The target was the sulfur reduction protein DsrE from a Candidatus Bathyarchaeota archaeon, possibly a single domain of it. Its binding site spanned a helix, the neighbouring strands and their loops, forming a patch rich in isoleucine and valine with charged residues at the edges. Every structure and binding outcome described here was computed, not measured.

Target sequence: MVKILIVISKPPSSRVVDGFYITLGIVGEVEVNIILIDDGVYCAIRGQKGLNMPSVEDCIYSLYPEARVYAYKSSLVSRGVEPIEIVEIVKTIDEDEALKLIRSSEVIINI

Starting design, a 78-residue minibinder: MVEFSPPFKELLLSMIEAGNVKETLNAFELGSIFLEYGLSDEEQDKLVEQFKEQKEKTIIDLEVNGRKFRVSYSRSNQ

Backbone model:
């Protein structure tokens, strides 16, 4: 099964939400991991809900556990985002873990 | 919320399995068009066929029911 790593480097937006929905459409057919870096770590902040539409948080829970979402620790620290603010099932990873994830992925895309 | 048609899912999976980063990114942009414009299964199928014919191009021009879309690999698609 092909491993795809989806890199999200932009804060929540319609395009980022679209990316999560498209990923939901293929989860289970390929091995999907999502890494949040730079401003993308804001996607992991809990409690960002819109009326009558799923939030990024909802998408993250819908993807779990088949598609795992990771937040880059350095990006969180530099933005002052504390662990309590993060969606519970998002795993914070350091440089070594992020490198292992990148190296194990066969396809890497930044959306 | 828009559901993706089987031809689109098959297209996206085949591009991922082939390891084609540019085509996969363009397919994500195509999926965003389906979501943003609420396109029906029939409209999606027609655009998927046109996309397949142009998948190796830098700029992909699509049209369905009088509506025109352009997909291109660029920083704005990331």

The binder met the site mainly through two helices and its N-terminal loop. Every swap below was in the binder, and each variant was compared with the parent, the best design up to that point.

## Variant 1: Phe4 and Leu13

With p.Phe4Tyr and p.Leu13Phe, the design ranked far below the parent. Binder Phe4, in the N-terminal loop, had rested on target Ile22, while Leu13 in the first helix lay against the target's Ile26, Glu29 and Val30. The variant could not be placed reliably on the target. An added hydroxyl or a bulkier ring may have disturbed these largely nonpolar contacts.

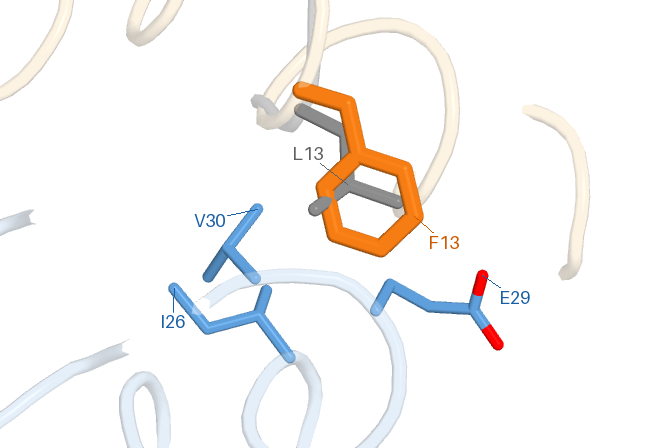
The p.Leu13Phe swap beside target Ile26, Glu29 and Val30, with the old side chain gray, the new one orange and target residues blue. Only one of the repeated predictions is pictured each time, with dashes for its possible hydrogen bonds; the text counts only contacts that most of the models share.

## Variant 2: Leu25 and Glu29

The second-helix swaps p.Leu25Lys and p.Glu29Ile ranked worse. Binder Lys25 kept leucine's contact with target Ile109 and added a hydrogen bond to the backbone of target Asn110, and binder Phe28 reached target Ile6. Binder Ile29, however, only grazed target Arg15, where glutamate had formed a salt bridge. Losing that charge pair plausibly outweighed the gains.

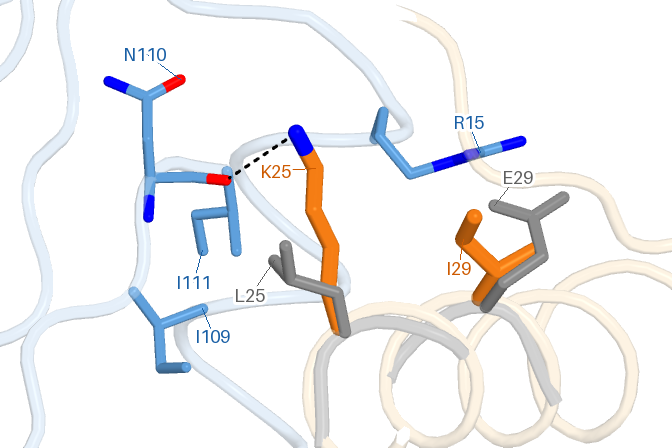
Swaps p.Leu25Lys and p.Glu29Ile with target Arg15, Ile109, Asn110 and Ile111.

## Variant 3: Glu17 and Phe28

Combining p.Glu17Asp with p.Phe28Gln was predicted to destabilize the complex severely. Binder Glu17 had touched target Val2, and Phe28 had sat centrally among the target's Gly19, Ile22, Ile109 and Ile111. No dependable binding mode emerged. A polar amide is a poor substitute for a ring in such oily surroundings, although the shorter acid may also have contributed.

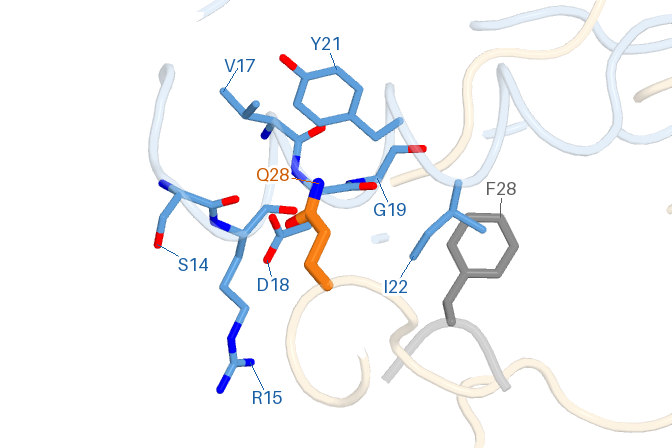
The p.Phe28Gln swap laid onto the parent's pose, near target Asp18, Gly19 and Ile22.

## Variant 4: Leu12 and Glu29

The variant carrying p.Leu12Phe and p.Glu29Asp scored far below the parent. In the parent, binder Leu12 leaned on target Ile26 from the first helix, and Glu29 paired with target Arg15. The new complex was too uncertain to read contacts from, so crowding by the ring and the shorter reach of aspartate were only possibilities.

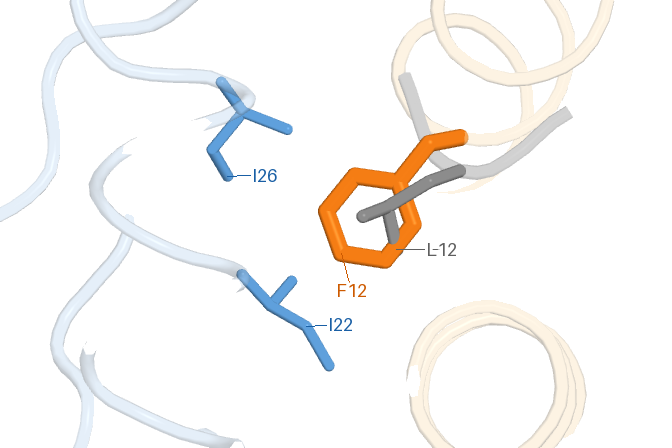
The p.Leu12Phe swap next to target Ile22 and Ile26.

## Variant 5: Met1 and Arg75

Two loop swaps, p.Met1Ile and p.Arg75Met, together ranked much lower. Binder Met1 had lain against target Tyr21, whereas Arg75 had no consistent partner on the target. The variant's position on the target was unresolved, and the modest contacts at stake did not explain so large a drop.

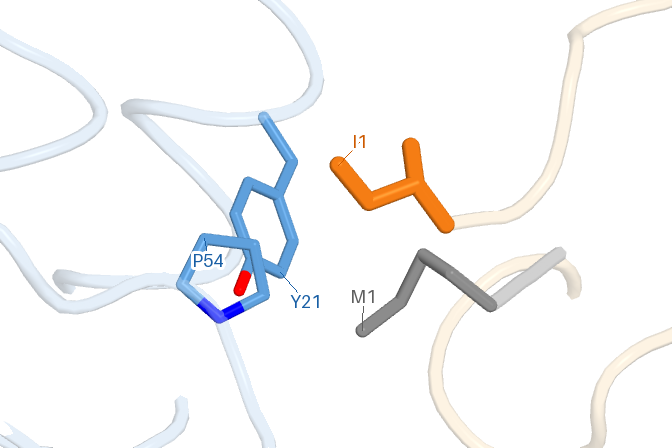
The p.Met1Ile swap with target Tyr21 and Pro54.

## Variant 6: Lys9 and Glu17

In the first helix, p.Lys9Glu with p.Glu17Met ranked far worse. Binder Lys9 had just brushed target Gly25, and Glu17 had met target Val2. No trustworthy arrangement was found for the variant. Reversing one charge and removing another might have affected the helix itself, but the old contacts offered no clear cause.

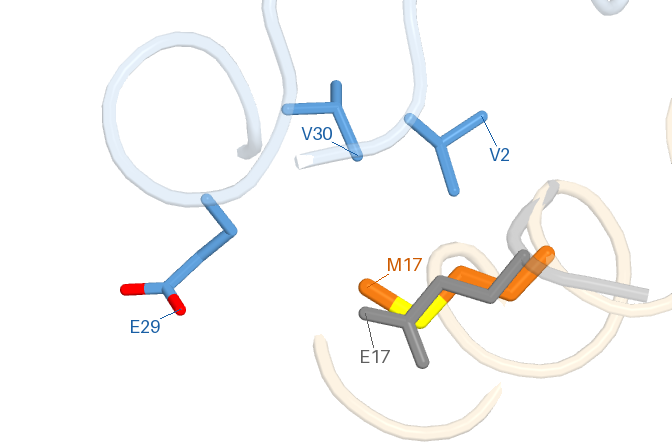
The p.Glu17Met swap near target Val2, Glu29 and Val30.

## Variant 7: Leu13 and Leu25

Introducing p.Leu13Arg and p.Leu25Tyr scored below the parent. Binder Arg13 still touched target Glu29 but gave up leucine's hold on target Ile26 and Val30. Binder Tyr25 only skimmed the target's Arg15, Ile109 and Asn110, where leucine had sat firmly on Ile109.

Binder Ile16 gained target Val2 and Val30, and binder Phe28 traded target Gly19 for Ile6. These adjustments apparently did not make up for the weaker nonpolar fit at the two swapped positions.

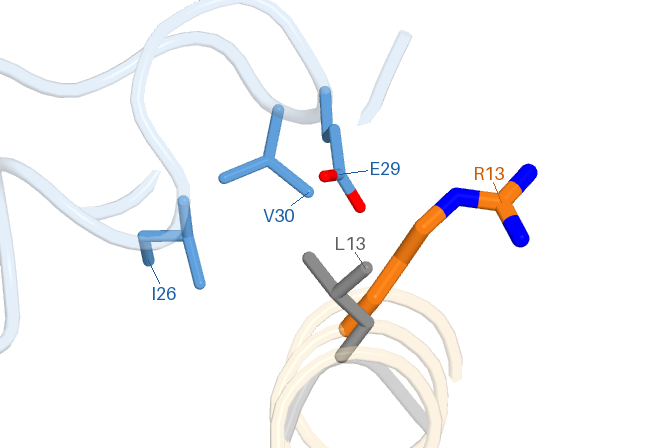
The p.Leu13Arg swap with target Ile26, Glu29 and Val30.

## Variant 8: Phe4 and Tyr37

The pair p.Phe4Leu and p.Tyr37His ranked better and became the new parent. Binder Leu4 preserved the contact with target Ile22, while position 37 in the second helix had no lasting target contact as either residue. New contacts joined binder Met1 to target Pro54 and binder Phe8 to target Ile22, and binder Lys9 settled against target Gly25. The smaller leucine may have let the loop and first helix sit closer, though neither swap was tested alone.

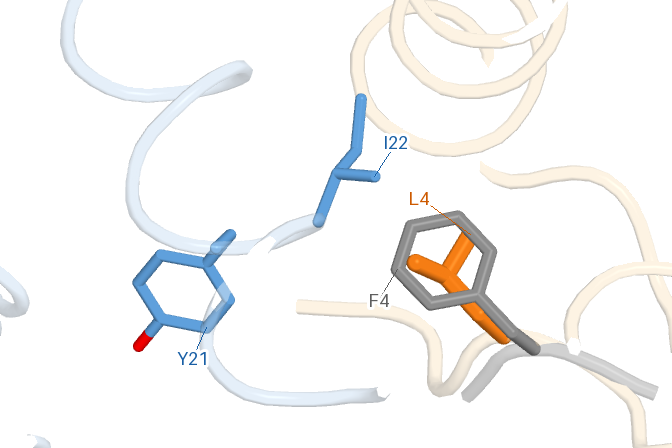
The p.Phe4Leu swap beside target Tyr21 and Ile22.

## Variant 9: Leu25 and Glu29

Against this new parent, p.Leu25Gln and p.Glu29Asp ranked far lower. Locally little was lost: binder Gln25 stayed on target Ile109 and hydrogen-bonded to the backbone of target Asn110, and Asp29 retained the salt bridge to target Arg15. Binder Thr24 also gained target Val107, and Phe28 gained target Ile6 and Ile26.

Farther away, binder Leu4 and Phe8 both left target Ile22, and Leu12 left target Ile26. The binder seemed to have shifted toward its second helix at the expense of the first.

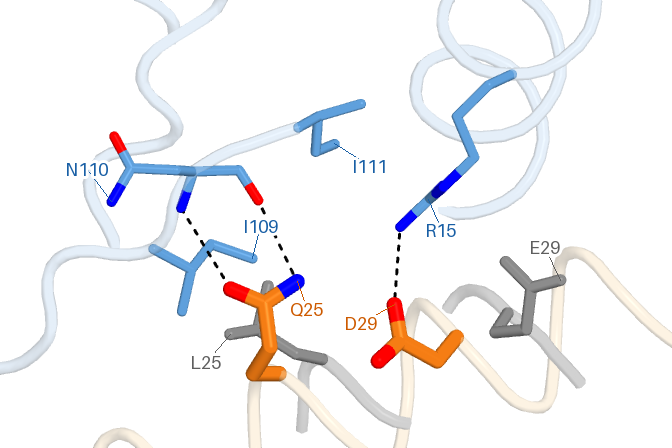
Swaps p.Leu25Gln and p.Glu29Asp with target Arg15, Ile109, Asn110 and Ile111.

## Variant 10: Ile16 and Leu25

A large destabilization of the complex was predicted for p.Ile16Thr with p.Leu25Val. Binder Ile16, in the first helix, had contacted target Ile4, and Leu25 had contacted target Ile109, both on strands. The variant found no well-defined placement. Both replacements were smaller, and threonine more polar, so they may have left these strand residues poorly covered.

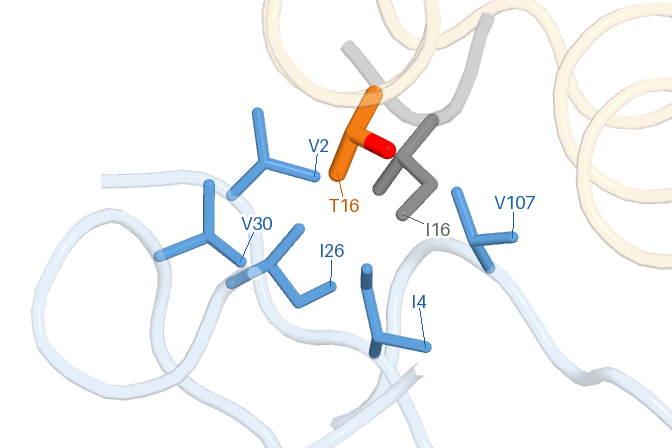
The p.Ile16Thr swap among target Val2, Ile4, Ile26, Val30 and Val107.

## Variant 11: Phe8 and Glu36

With p.Phe8Tyr and p.Glu36Tyr, the design scored far below the parent. Binder Tyr8, in the first helix, kept only a faint touch on target Ile22. In the second helix, binder Glu36 had hydrogen-bonded to target Ser14 while lying against the like-charged target Asp18, and Tyr36 held neither contact. Any relief from repulsion was apparently too small to offset the losses.

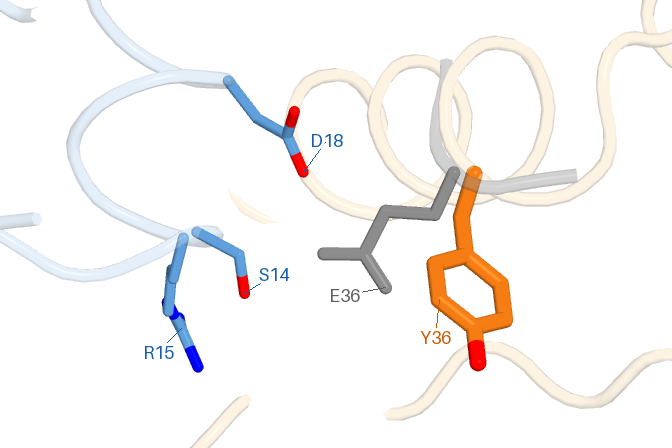
The p.Glu36Tyr swap near target Ser14, Arg15 and Asp18.

## Variant 12: Glu17 and Glu36

The charge reversals p.Glu17Arg and p.Glu36Arg ranked about level with the parent and were not kept. Binder Arg17 retained target Val2 and added a salt bridge to target Glu29 and a hydrogen bond to its backbone. Binder Arg36 kept the bond to target Ser14 and formed a salt bridge with target Asp18, but came close to the positive target Arg15. With both charges adjacent on the target, position 36 may simply have exchanged one repulsion for another.

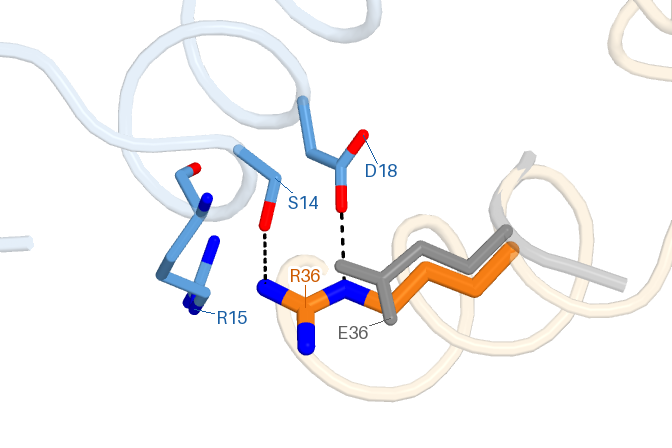
The p.Glu36Arg swap with target Ser14, Arg15 and Asp18.

## Variant 13: Leu4 and Leu13

Pairing p.Leu4Trp with p.Leu13Phe ranked much worse. The binder's two leucines had covered target Ile22 and the patch of target Ile26, Glu29 and Val30, respectively. As in variant 1, no reliable complex was obtained. Excess bulk was a reasonable suspect, but both variants combined Phe13 with a large ring at position 4, leaving the effects inseparable.

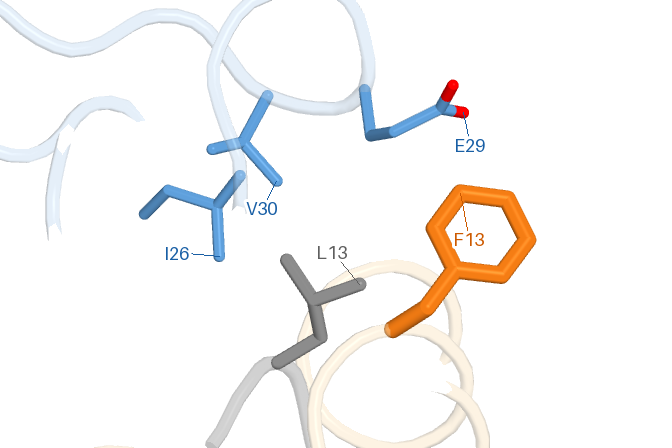
The p.Leu13Phe swap against target Ile26, Glu29 and Val30.

## Variant 14: Leu25 and Phe28

Together, p.Leu25Thr and p.Phe28Asp were predicted to destabilize the complex greatly. Binder Leu25 and Phe28 had shared target Ile109, with the ring also covering target Gly19, Ile22 and Ile111. How the variant would dock remained uncertain. Burying a carboxylate among isoleucines is costly, and threonine would have replaced little of leucine's nonpolar surface.

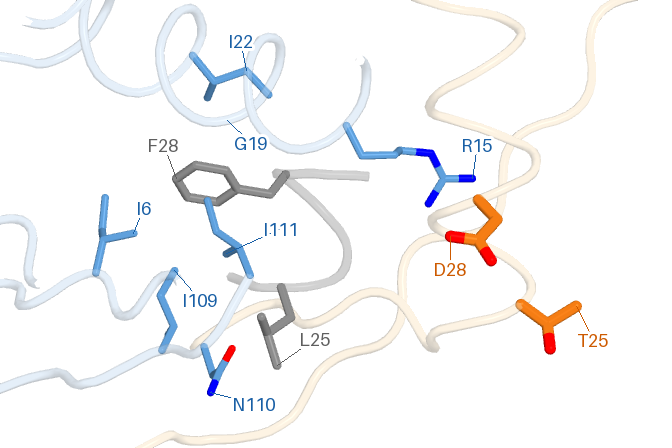
Swaps p.Phe28Asp and p.Leu25Thr laid onto the parent's pose, near target Gly19, Ile22, Ile109 and Ile111.

## Variant 15: Leu13 and Glu36

The design with p.Leu13Ala and p.Glu36Met ranked far lower than the parent. Its placement was unreliable, so only the old contacts could be read. Alanine was probably too short to span target Ile26, Glu29 and Val30 as binder Leu13 had. Methionine removed the like charge beside target Asp18, but also the carboxylate that had bonded to target Ser14.

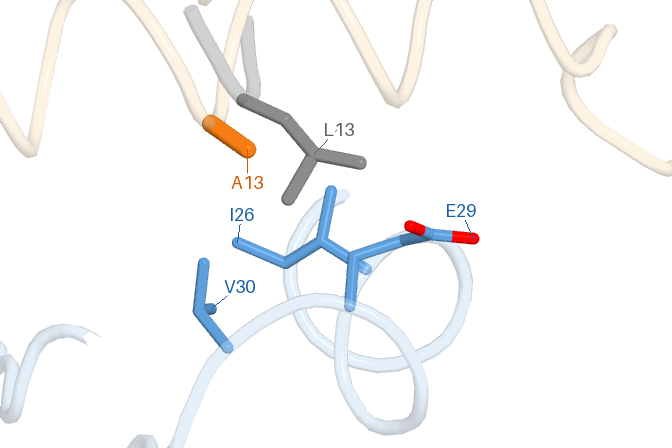
The p.Leu13Ala swap facing target Ile26, Glu29 and Val30.

## Variant 16: Ile16 and Ser32

For p.Ile16Val and p.Ser32Thr, the ranking was far worse. Binder Val16 still met target Ile4 and also touched target Val30, while Thr32, in the second helix, stayed against target Asp18 as serine had. The only loss was the hydrogen bond from binder Glu36 to target Ser14. These small changes did not readily account for the size of the drop.

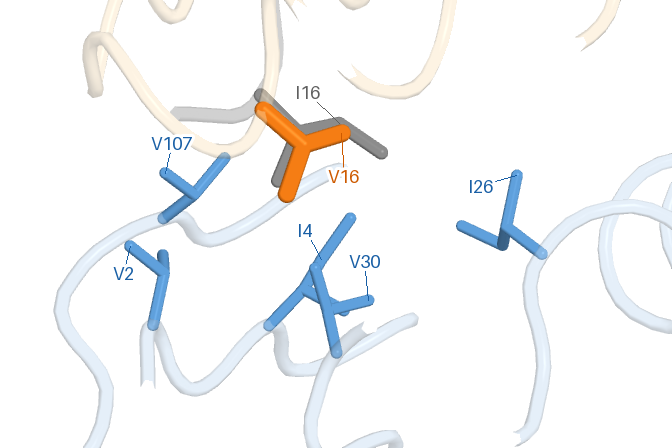
The p.Ile16Val swap with target Val2, Ile4, Ile26, Val30 and Val107.

## Variant 17: Phe8 and Leu25

Two methionine swaps, p.Phe8Met and p.Leu25Met, scored below the parent. Binder Met8 no longer held target Ile22. Binder Met25 kept target Ile109 and extended to Asn110, and binder Phe28 picked up target Ile6. As in variant 9, gains along the strands seemed not to compensate for uncovering target Ile22.

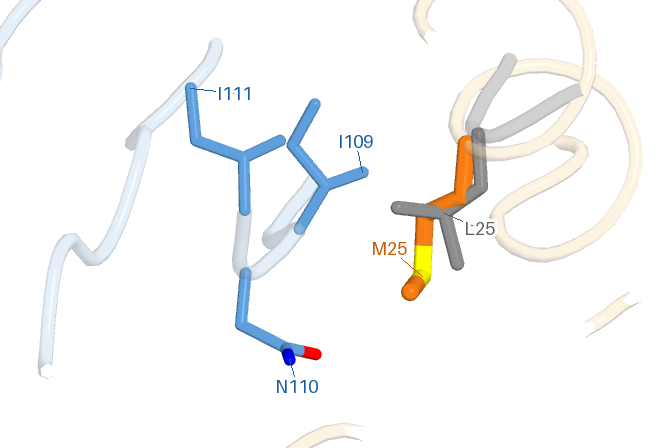
The p.Leu25Met swap beside target Ile109, Asn110 and Ile111.

## Variant 18: Lys9 and Glu17

The swaps p.Lys9Tyr and p.Glu17Arg ranked higher and were carried forward. Where binder Lys9 had touched only target Gly25, Tyr9 spread across target Ile22, Gly25 and Ile26; glycine's lack of a side chain leaves room for a flat ring. Binder Arg17 kept target Val2 and again made a salt bridge and a backbone hydrogen bond with target Glu29. Binder Leu25 also reached target Ile111. Arg17 had appeared in the level-ranking variant 12, which hinted that Tyr9 mattered, but the differing partner swaps prevented a firm assignment.

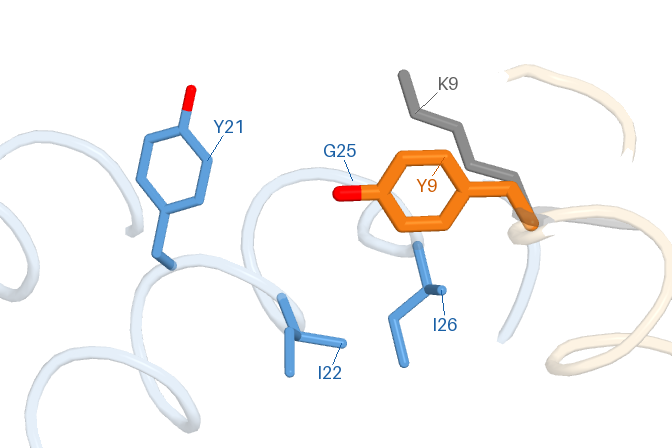
The p.Lys9Tyr swap with target Tyr21, Ile22, Gly25 and Ile26.

## The resulting design

Variant 18 was the best design overall, carrying p.Phe4Leu, p.Lys9Tyr, p.Glu17Arg and p.Tyr37His. It ranked far above the starting design, and its interface was predicted with confidence.

Final sequence: MVELSPPFYELLLSMIRAGNVKETLNAFELGSIFLEHGLSDEEQDKLVEQFKEQKEKTIIDLEVNGRKFRVSYSRSNQ

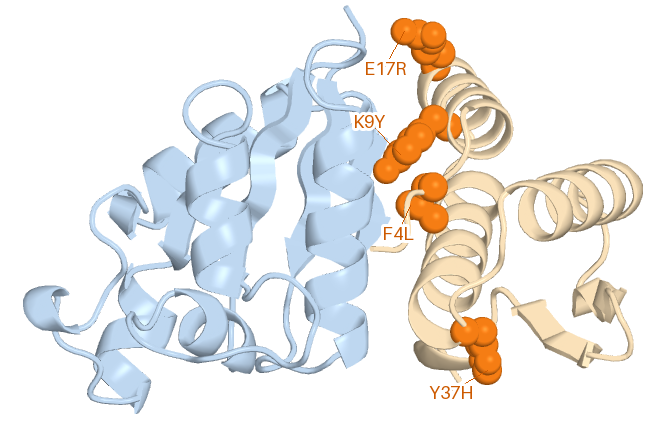
The whole final complex, with the target pale blue, the binder pale orange and side chains that differ from the start as orange spheres.

## What the target wanted

The predictions favored a continuous nonpolar face over the target's isoleucines. Binder Phe28 lay at its centre, covering target Gly19, Ile22, Ile109 and Ile111. Binder Leu4, Phe8, Tyr9 and Leu35 surrounded target Ile22, and Tyr9, Leu12 and Leu13 covered target Ile26. Toward the strands, binder Ile16 met target Ile4, Thr24 met target Ile109 and Leu25 met target Ile111.

At the rim, the favored design paired long charged side chains with their opposites: binder Arg17 with target Glu29, and binder Glu29 with target Arg15. Binder Ser32 hydrogen-bonded to target Asp18, and binder Glu36 to target Ser14 despite the nearby negative charge. A backbone hydrogen bond tied binder Val2 to target Tyr21.

The predictions disfavored variants with a polar residue at binder position 28, larger rings at position 4, smaller residues at 16, or any of the tested replacements for Phe8, Leu12, Leu13, Leu25 and Glu29. Because swaps always came in pairs, these preferences were inferences. Extra contacts along the strands never came with a higher rank when the grip on target Ile22 or Ile26 loosened.